# Swapping side chains in a minibinder for molybdopterin synthase

The target is the catalytic subunit of a bacterial molybdopterin synthase.

Target sequence: MNNFQIHTKALDERALYSEFCGICKELNYGAFLSFSGIIRAEGDISGLSFDIYEPLLKKWFNAWCEKTKDLNVKLFFAHTKGDVLVGECSYFAGIASSHRKNGLSIFAEFVEDFKQNAPIWKYDLINNERIYAKDRSFKLPNAGILGISNRNCK

Starting binder: SREEAVIEDIENLLEIVKEYPKDELSAEEVRQLVEMLKERAKEVLSPEEAEKMEKRLERFLKEWESR

Predicted starting complex, target first:
Amino acid sequence: MNNFQIHTKALDERALYSEFCGICKELNYGAFLSFSGIIRAEGDISGLSFDIYEPLLKKWFNAWCEKTKDLNVKLFFAHTKGDVLVGECSYFAGIASSHRKNGLSIFAEFVEDFKQNAPIWKYDLINNERIYAKDRSFKLPNAGILGISNRNCK
Amino acid sequence: SREEAVIEDIENLLEIVKEYPKDELSAEEVRQLVEMLKERAKEVLSPEEAEKMEKRLERFLKEWESR
């Protein structure tokens, strides 16, 4: 079982889809939904690079699995640690569910929570150099570690 | 400032780590976090602020190891 995966190269999203969606037959589940994050061309970048603190990301994912354990769903997550070029996939989220309603009701929150709270740090790739995206971080709030720090405001 | 925001995010991450039981997050995993954050600090903070953060991170690691 491999519903949480960290890869060192761009994701093969077709292979991930096939592996994760195949679980529906084992669980007798009737729905599968996925989201792929594809690196867009912006400015002069050739791609992005990602640092991940894997133990905390794993705990984030496990908390989601525990939160949803009685809702007849199964969550899947994959991300690249390292370099991903423009046009390649860095992020894959999946949900298998018994019926469409319980999968659809959860999935958007799962994806948005990742984008806000995951311990992932971004760099631009420019001319084969990894450059911290300080100014672009303000353009993409909650990227990387920042998403953890403000989540627990009362 | 940008430096203040980065420093605050590091401190908040350290607070999150402090709340994990020692049997769920090992000393070696915490050491790897500390080394990653030292490298991050050198990349994004001024040399003066990076040196302060490195001392802060070493203190955190010592406190963690003594728990």

Every structure and binding outcome here is a computer prediction, not a measurement.

## p.Arg2Ile/p.Arg40Met

The starting binder has no reliable pose, so Arg2 in helix 1 and Arg40 in helix 2 have no clear partners. Is making both hydrophobic bad news for binding?

No, good news: predicted binding rises sharply, and both swaps stay. Ile2 rests against target Lys134 and Met40 against target Trp121. Nonpolar packing probably helps the binder settle, though neither swap can take sole credit.

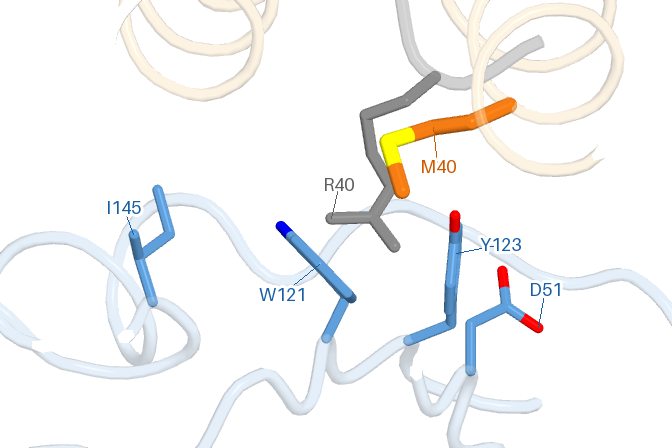
The p.Arg40Met swap, old side chain gray and new orange, with target Asp51, Trp121 and Tyr123 in blue. In every panel, a dashed line is a polar contact in that particular model; the description keeps to bonds found in a majority of the models.

## p.Ile16Trp

Binder Ile16, in helix 1, only grazes target Leu56. What does tryptophan there do to binding?

It impairs predicted binding and is dropped. The large ring merely brushes target Leu56, Asn117 and Leu146, contacts that do not explain the decline.

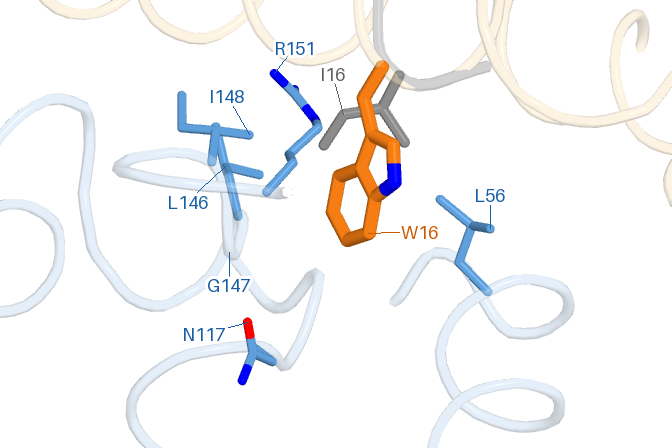
The p.Ile16Trp swap with target Leu56, Asn117 and Leu146.

## p.Glu8Gln/p.Glu29Thr

Binder Glu8 in helix 1 has no lasting target contact, while Glu29 in helix 2 meets target Pro55 and makes a backbone hydrogen bond to target Tyr53. True or false: this variant would outperform the best design so far?

False, it is predicted to do far worse, with no dependable pose. Threonine, a poor helix former, may disturb the contacts at 29.

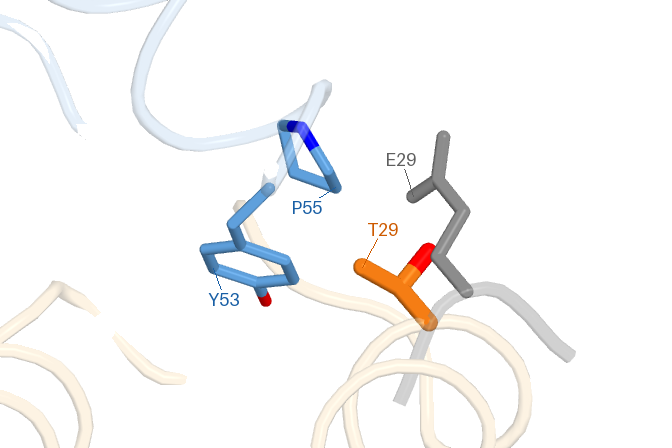
The p.Glu29Thr swap with target Tyr53 and Pro55.

## p.Val6Phe

Binder Val6, in helix 1, lies against target Tyr132. With phenylalanine there, would the complex be more or less stable?

More stable, by prediction, so Phe6 stays. It still meets target Tyr132, perhaps offering that ring a broader surface. Binder Met36 also gains contact with target Ile52, and binder Met40 with target Asp51.

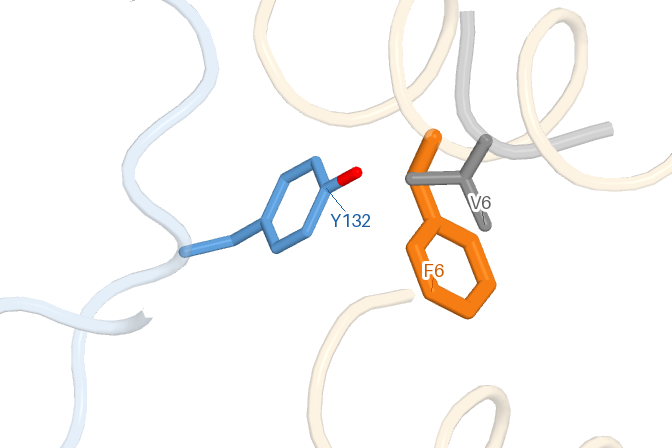
The p.Val6Phe swap with target Tyr132.

## p.Leu33Val/p.Glu43Trp

In binder helix 2, Leu33 touches target Tyr53 and Glu43 forms a salt bridge with target Arg130. Is this pair of swaps an upgrade?

No, it is a steep predicted downgrade, leaving the binder's placement uncertain. Shortening the leucine, removing the charge pair, or both could be responsible.

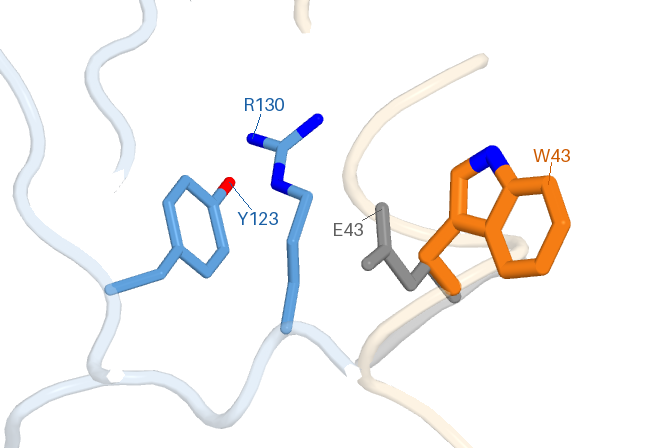
The p.Glu43Trp swap with target Tyr123 and Arg130.

## p.Met40Glu/p.Val44Glu

On binder helix 2, Met40 sits against target Asp51 and Trp121, and Val44 against target Tyr132. Are two glutamates here bad news?

Yes, predicted binding suffers badly, and no convincing pose emerges. Burying charges against aromatic rings is probably costly, and target Asp51 may repel binder Glu40.

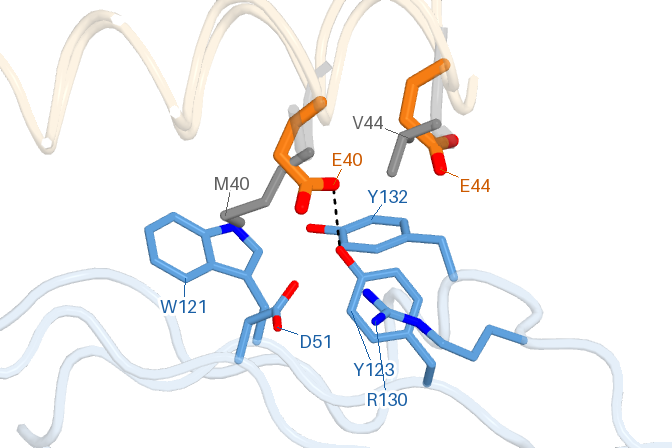
The p.Met40Glu/p.Val44Glu swaps with target Asp51, Trp121 and Tyr132.

## p.Ile16Met/p.Met40Arg

Binder Ile16 now skims target Ile145, Leu146 and Gly147, while binder Met40 meets target Asp51 and Trp121. What happens with methionine at 16 and arginine back at 40?

Predicted binding is greatly impaired. Met16 reaches target Leu56, and binder Arg40 and Asp9 form salt bridges with target Asp51 and Lys139, respectively. However, position 40 loses target Trp121 and puts a positive charge near target Arg130, while binder Met36 leaves target Ile52. These costs seem to outweigh the new bridges.

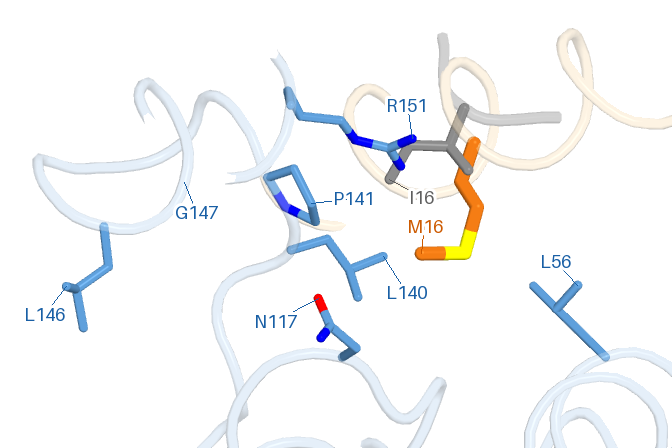
The p.Ile16Met swap with target Leu56, Leu146 and Gly147.

## p.Tyr20Phe/p.Glu29Gly

Tyr20, in the binder's loop, leans on target Leu56 and Lys59, and binder Glu29 engages target Tyr53 and Pro55. True or false: trimming both would improve binding?

False, the variant falls far behind in the prediction and finds no trustworthy pose. Glycine may loosen helix 2, although the missing tyrosine hydroxyl could also matter.

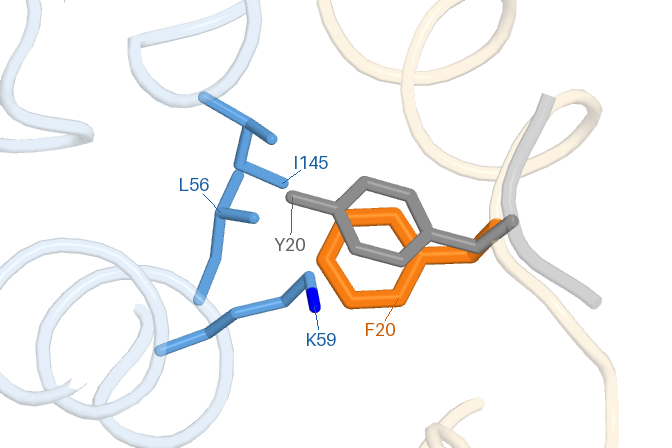
The p.Tyr20Phe swap with target Leu56 and Lys59.

## p.Val17Tyr/p.Leu25Trp

Binder Val17 in helix 1 just reaches target Leu56, and Leu25 in the binder's loop touches target Lys59. Would two aromatics make the complex more or less stable?

Much less stable, as modelled. Tyr17 hydrogen-bonds to target Tyr53, and Trp25 spreads over target Tyr53, Pro55, Leu56 and Lys59. Binder Glu29 loses its contact with target Pro55, suggesting that the rings crowd out a useful interaction.

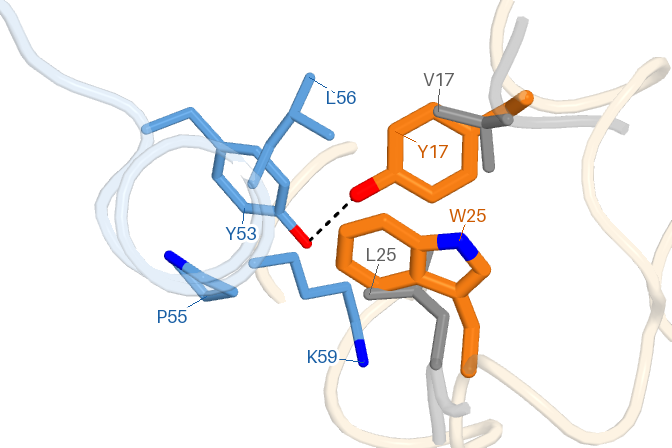
The p.Val17Tyr/p.Leu25Trp swaps with target Tyr53, Pro55, Leu56 and Lys59.

## p.Asp9Lys/p.Leu33Lys

Binder Asp9, in helix 1, hydrogen-bonds to target Tyr132, while binder Leu33 rests on target Tyr53. Are two lysines an upgrade?

No, they are a large predicted downgrade, without a credible pose. Lysine cannot accept a hydrogen bond as aspartate does, and its charge probably suits the leucine's site poorly.

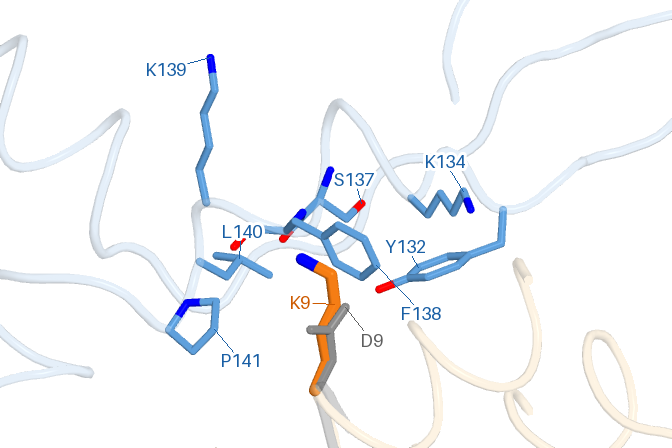
The p.Asp9Lys swap, overlaid on the earlier design's pose, with target Tyr132, Lys134 and Lys139.

## p.Leu13Phe/p.Ile16Tyr

In binder helix 1, Leu13 contacts target Trp121, and Ile16 lightly brushes target Ile145, Leu146 and Gly147. Is adding two rings bad news?

No, very good news: predicted binding climbs steeply, and both swaps carry forward. Phe13 spans target Tyr53, Leu56, Pro119 and Trp121, while Tyr16 has no steady partner. Binder Asp9 gains packing with target Tyr132, and binder Glu29 a salt bridge with target Lys59. Broader packing may help, but neither swap is tested alone.

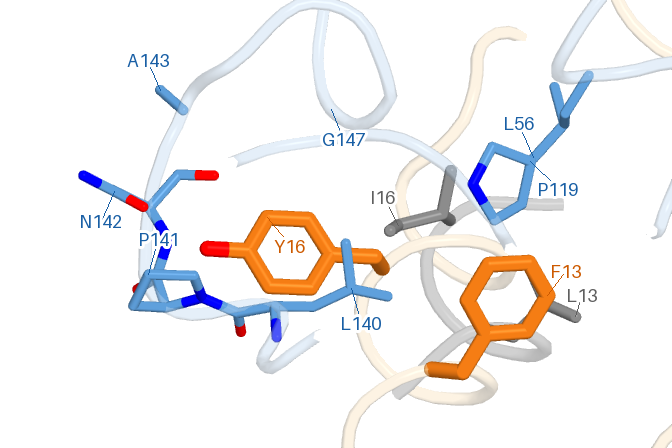
The p.Leu13Phe/p.Ile16Tyr swaps with target Leu56 and Pro119.

## p.Phe13Ile/p.Met36Leu

Binder Phe13 covers that patch around target Trp121, and Met36 in binder helix 2 touches target Ile52, Tyr53 and Trp121. What do two branched aliphatic replacements do?

They enhance predicted binding, and both are kept. Ile13 retains only target Trp121, Leu36 meets target Asp51 and Tyr53, and binder Tyr16 now reaches target Leu56. Binder Leu37 loses target Trp121. The helices may simply fit better, since the broad reach of Phe13 proves dispensable.

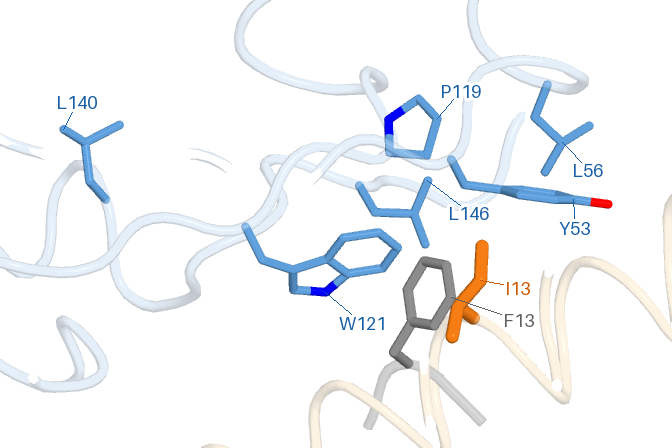
The p.Phe13Ile swap with target Tyr53, Leu56, Pro119 and Trp121.

## p.Asp9Ala/p.Gln32Tyr

Binder Asp9 hydrogen-bonds to target Tyr132, and Gln32 in binder helix 2 grazes target Tyr53 and Pro55. True or false: this variant would beat the best design so far?

False, it is expected to underperform. Tyr32 settles against target Tyr53 and Pro55 and hydrogen-bonds to target Glu54. But Ala9 loses its hydrogen bond and binder Leu36 leaves target Asp51, which may cost more than the tyrosine adds.

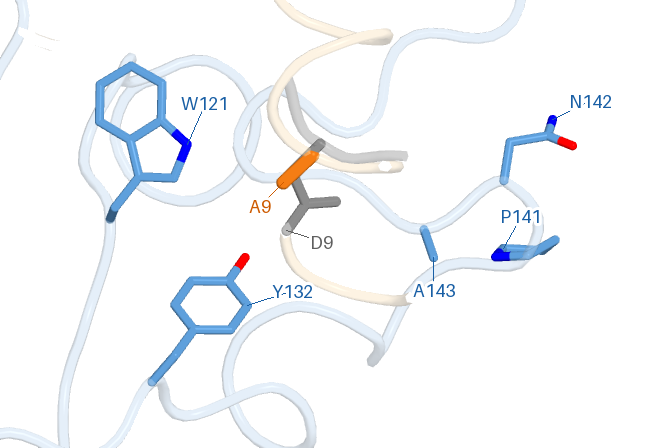
The p.Asp9Ala swap with target Trp121 and Tyr132.

## p.Tyr16Ser/p.Val44Lys

Binder Tyr16 and Val44 lie against target Leu56 and Tyr132, respectively. With serine and lysine instead, would the complex be more or less stable?

Far less stable, the prediction says. Ser16 and Lys44 hydrogen-bond to the target backbone at Leu140 and Arg130, but both original contacts vanish. Binder Ile2 also loses target Tyr132, and binder Tyr20 loses target Lys59. The new bonds apparently cannot replace that packing.

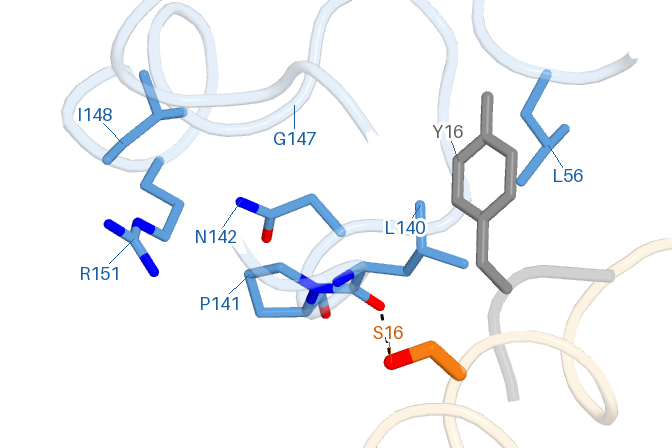
The p.Tyr16Ser swap with target Leu56 and Leu140.

## p.Asp9Ile

Here binder Asp9, the hydrogen-bond partner of target Tyr132, changes alone. Is isoleucine an upgrade?

No, it is a major predicted downgrade. Ile9 makes only glancing contact with target Trp121 and Tyr132. Together with the lysine and alanine variants, this suggests that the aspartate's hydrogen bond matters.

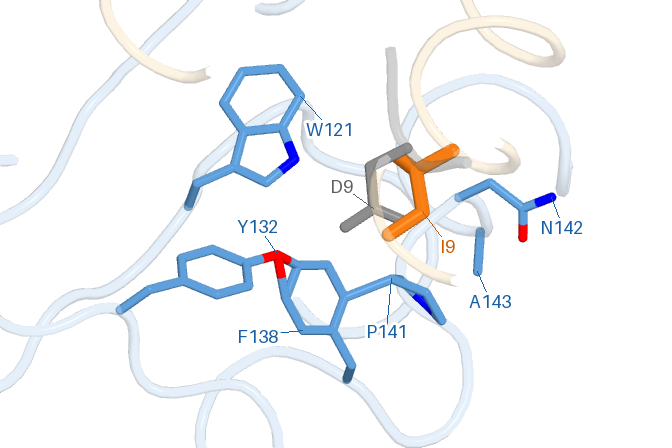
The p.Asp9Ile swap with target Trp121 and Tyr132.

## p.Tyr16Asp/p.Glu24Gln

Binder Tyr16 touches target Leu56, and Glu24 in the binder's loop makes a backbone hydrogen bond to target Lys59. Is replacing them bad news?

Yes, computed binding suffers greatly. Gln24 keeps the backbone bond, while Asp16 abandons target Leu56 and barely reaches target Asn142 and Ala143. Lost packing is a likely cause, though removing the charge at 24 may contribute.

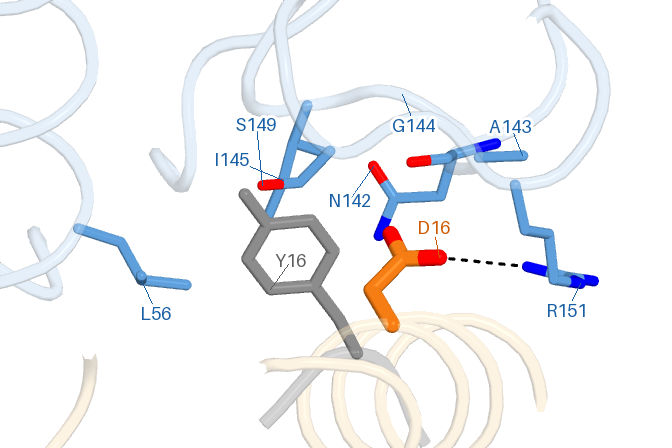
The p.Tyr16Asp swap with target Leu56, Asn142 and Ala143.

## p.Ala5Asp/p.Met40Tyr

Binder Ala5, in helix 1, sits against target Lys134, and binder Met40 against target Asp51 and Trp121. What do aspartate and tyrosine do to binding?

They severely impair predicted binding, and the pose becomes unreliable. A rigid ring may not fit where flexible methionine does, or aspartate may unsettle helix 1.

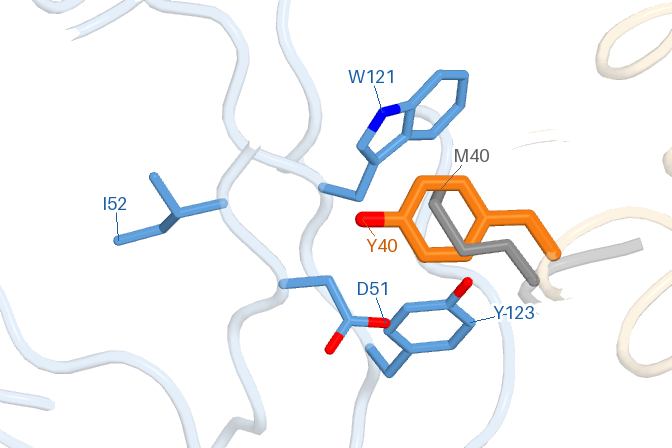
The p.Met40Tyr swap with target Asp51, Ile52, Trp121 and Tyr123.

## p.Glu29Tyr/p.Leu36Ala

Binder Glu29 engages target Tyr53, Pro55 and Lys59, while binder Leu36 meets target Asp51 and Tyr53. True or false: this variant would outperform the best design so far?

False, it is predicted to fall far short, with no well-defined pose. Tyrosine cannot keep the salt bridge to target Lys59, and alanine offers little packing surface. Either could explain the drop.

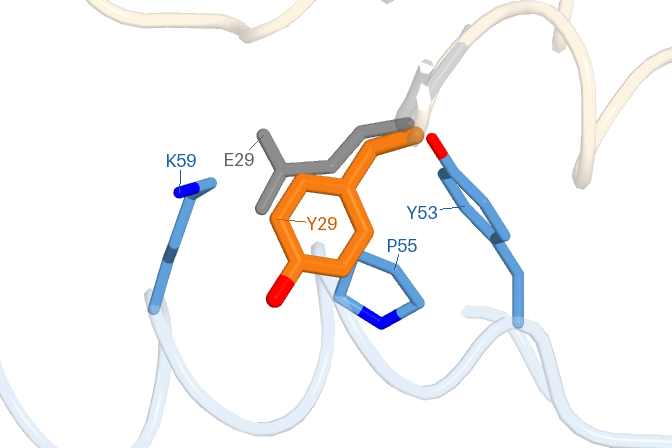
The p.Glu29Tyr swap, overlaid on the earlier design's pose, with target Tyr53, Pro55 and Lys59.

## What this target wants from a binder

The best design overall carries p.Arg2Ile/p.Val6Phe/p.Leu13Ile/p.Ile16Tyr/p.Met36Leu/p.Arg40Met. It has a confidently modelled interface and far better predicted binding than the start.

Final sequence: SIEEAFIEDIENILEYVKEYPKDELSAEEVRQLVELLKEMAKEVLSPEEAEKMEKRLERFLKEWESR

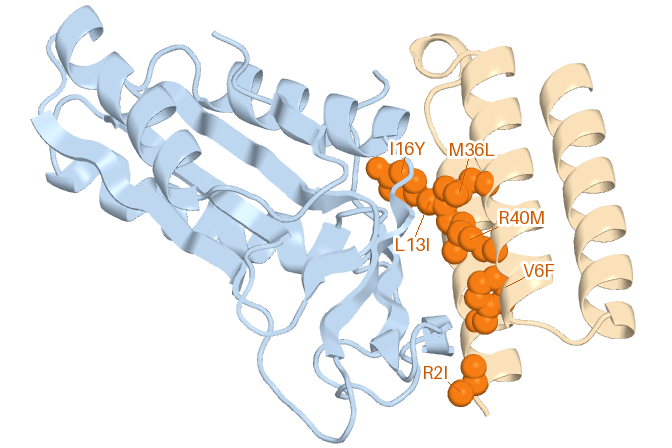
The final complex, target pale blue and binder pale orange, with side chains that differ from the start as orange spheres.

The predictions favor a largely hydrophobic face across both binder helices. Ile2, Phe6 and Val44 gather around target Tyr132, Ile13 and Met40 cover target Trp121, and Leu33 and Leu36 meet target Tyr53. The aromatic rings of binder Tyr16 and Tyr20 lie against target Leu56.

They also favor keeping well-placed binder acids: Asp9 for target Tyr132, Glu29 for target Lys59 and Glu43 for target Arg130. The evidence is clearest for Asp9, the only one changed alone.

They argue against charges at binder positions 16, 33, 40 and 44, and against crowding 17 and 25 with large rings, although these warnings come from paired swaps. Above all, they discourage trading established packing for a new hydrogen bond or salt bridge.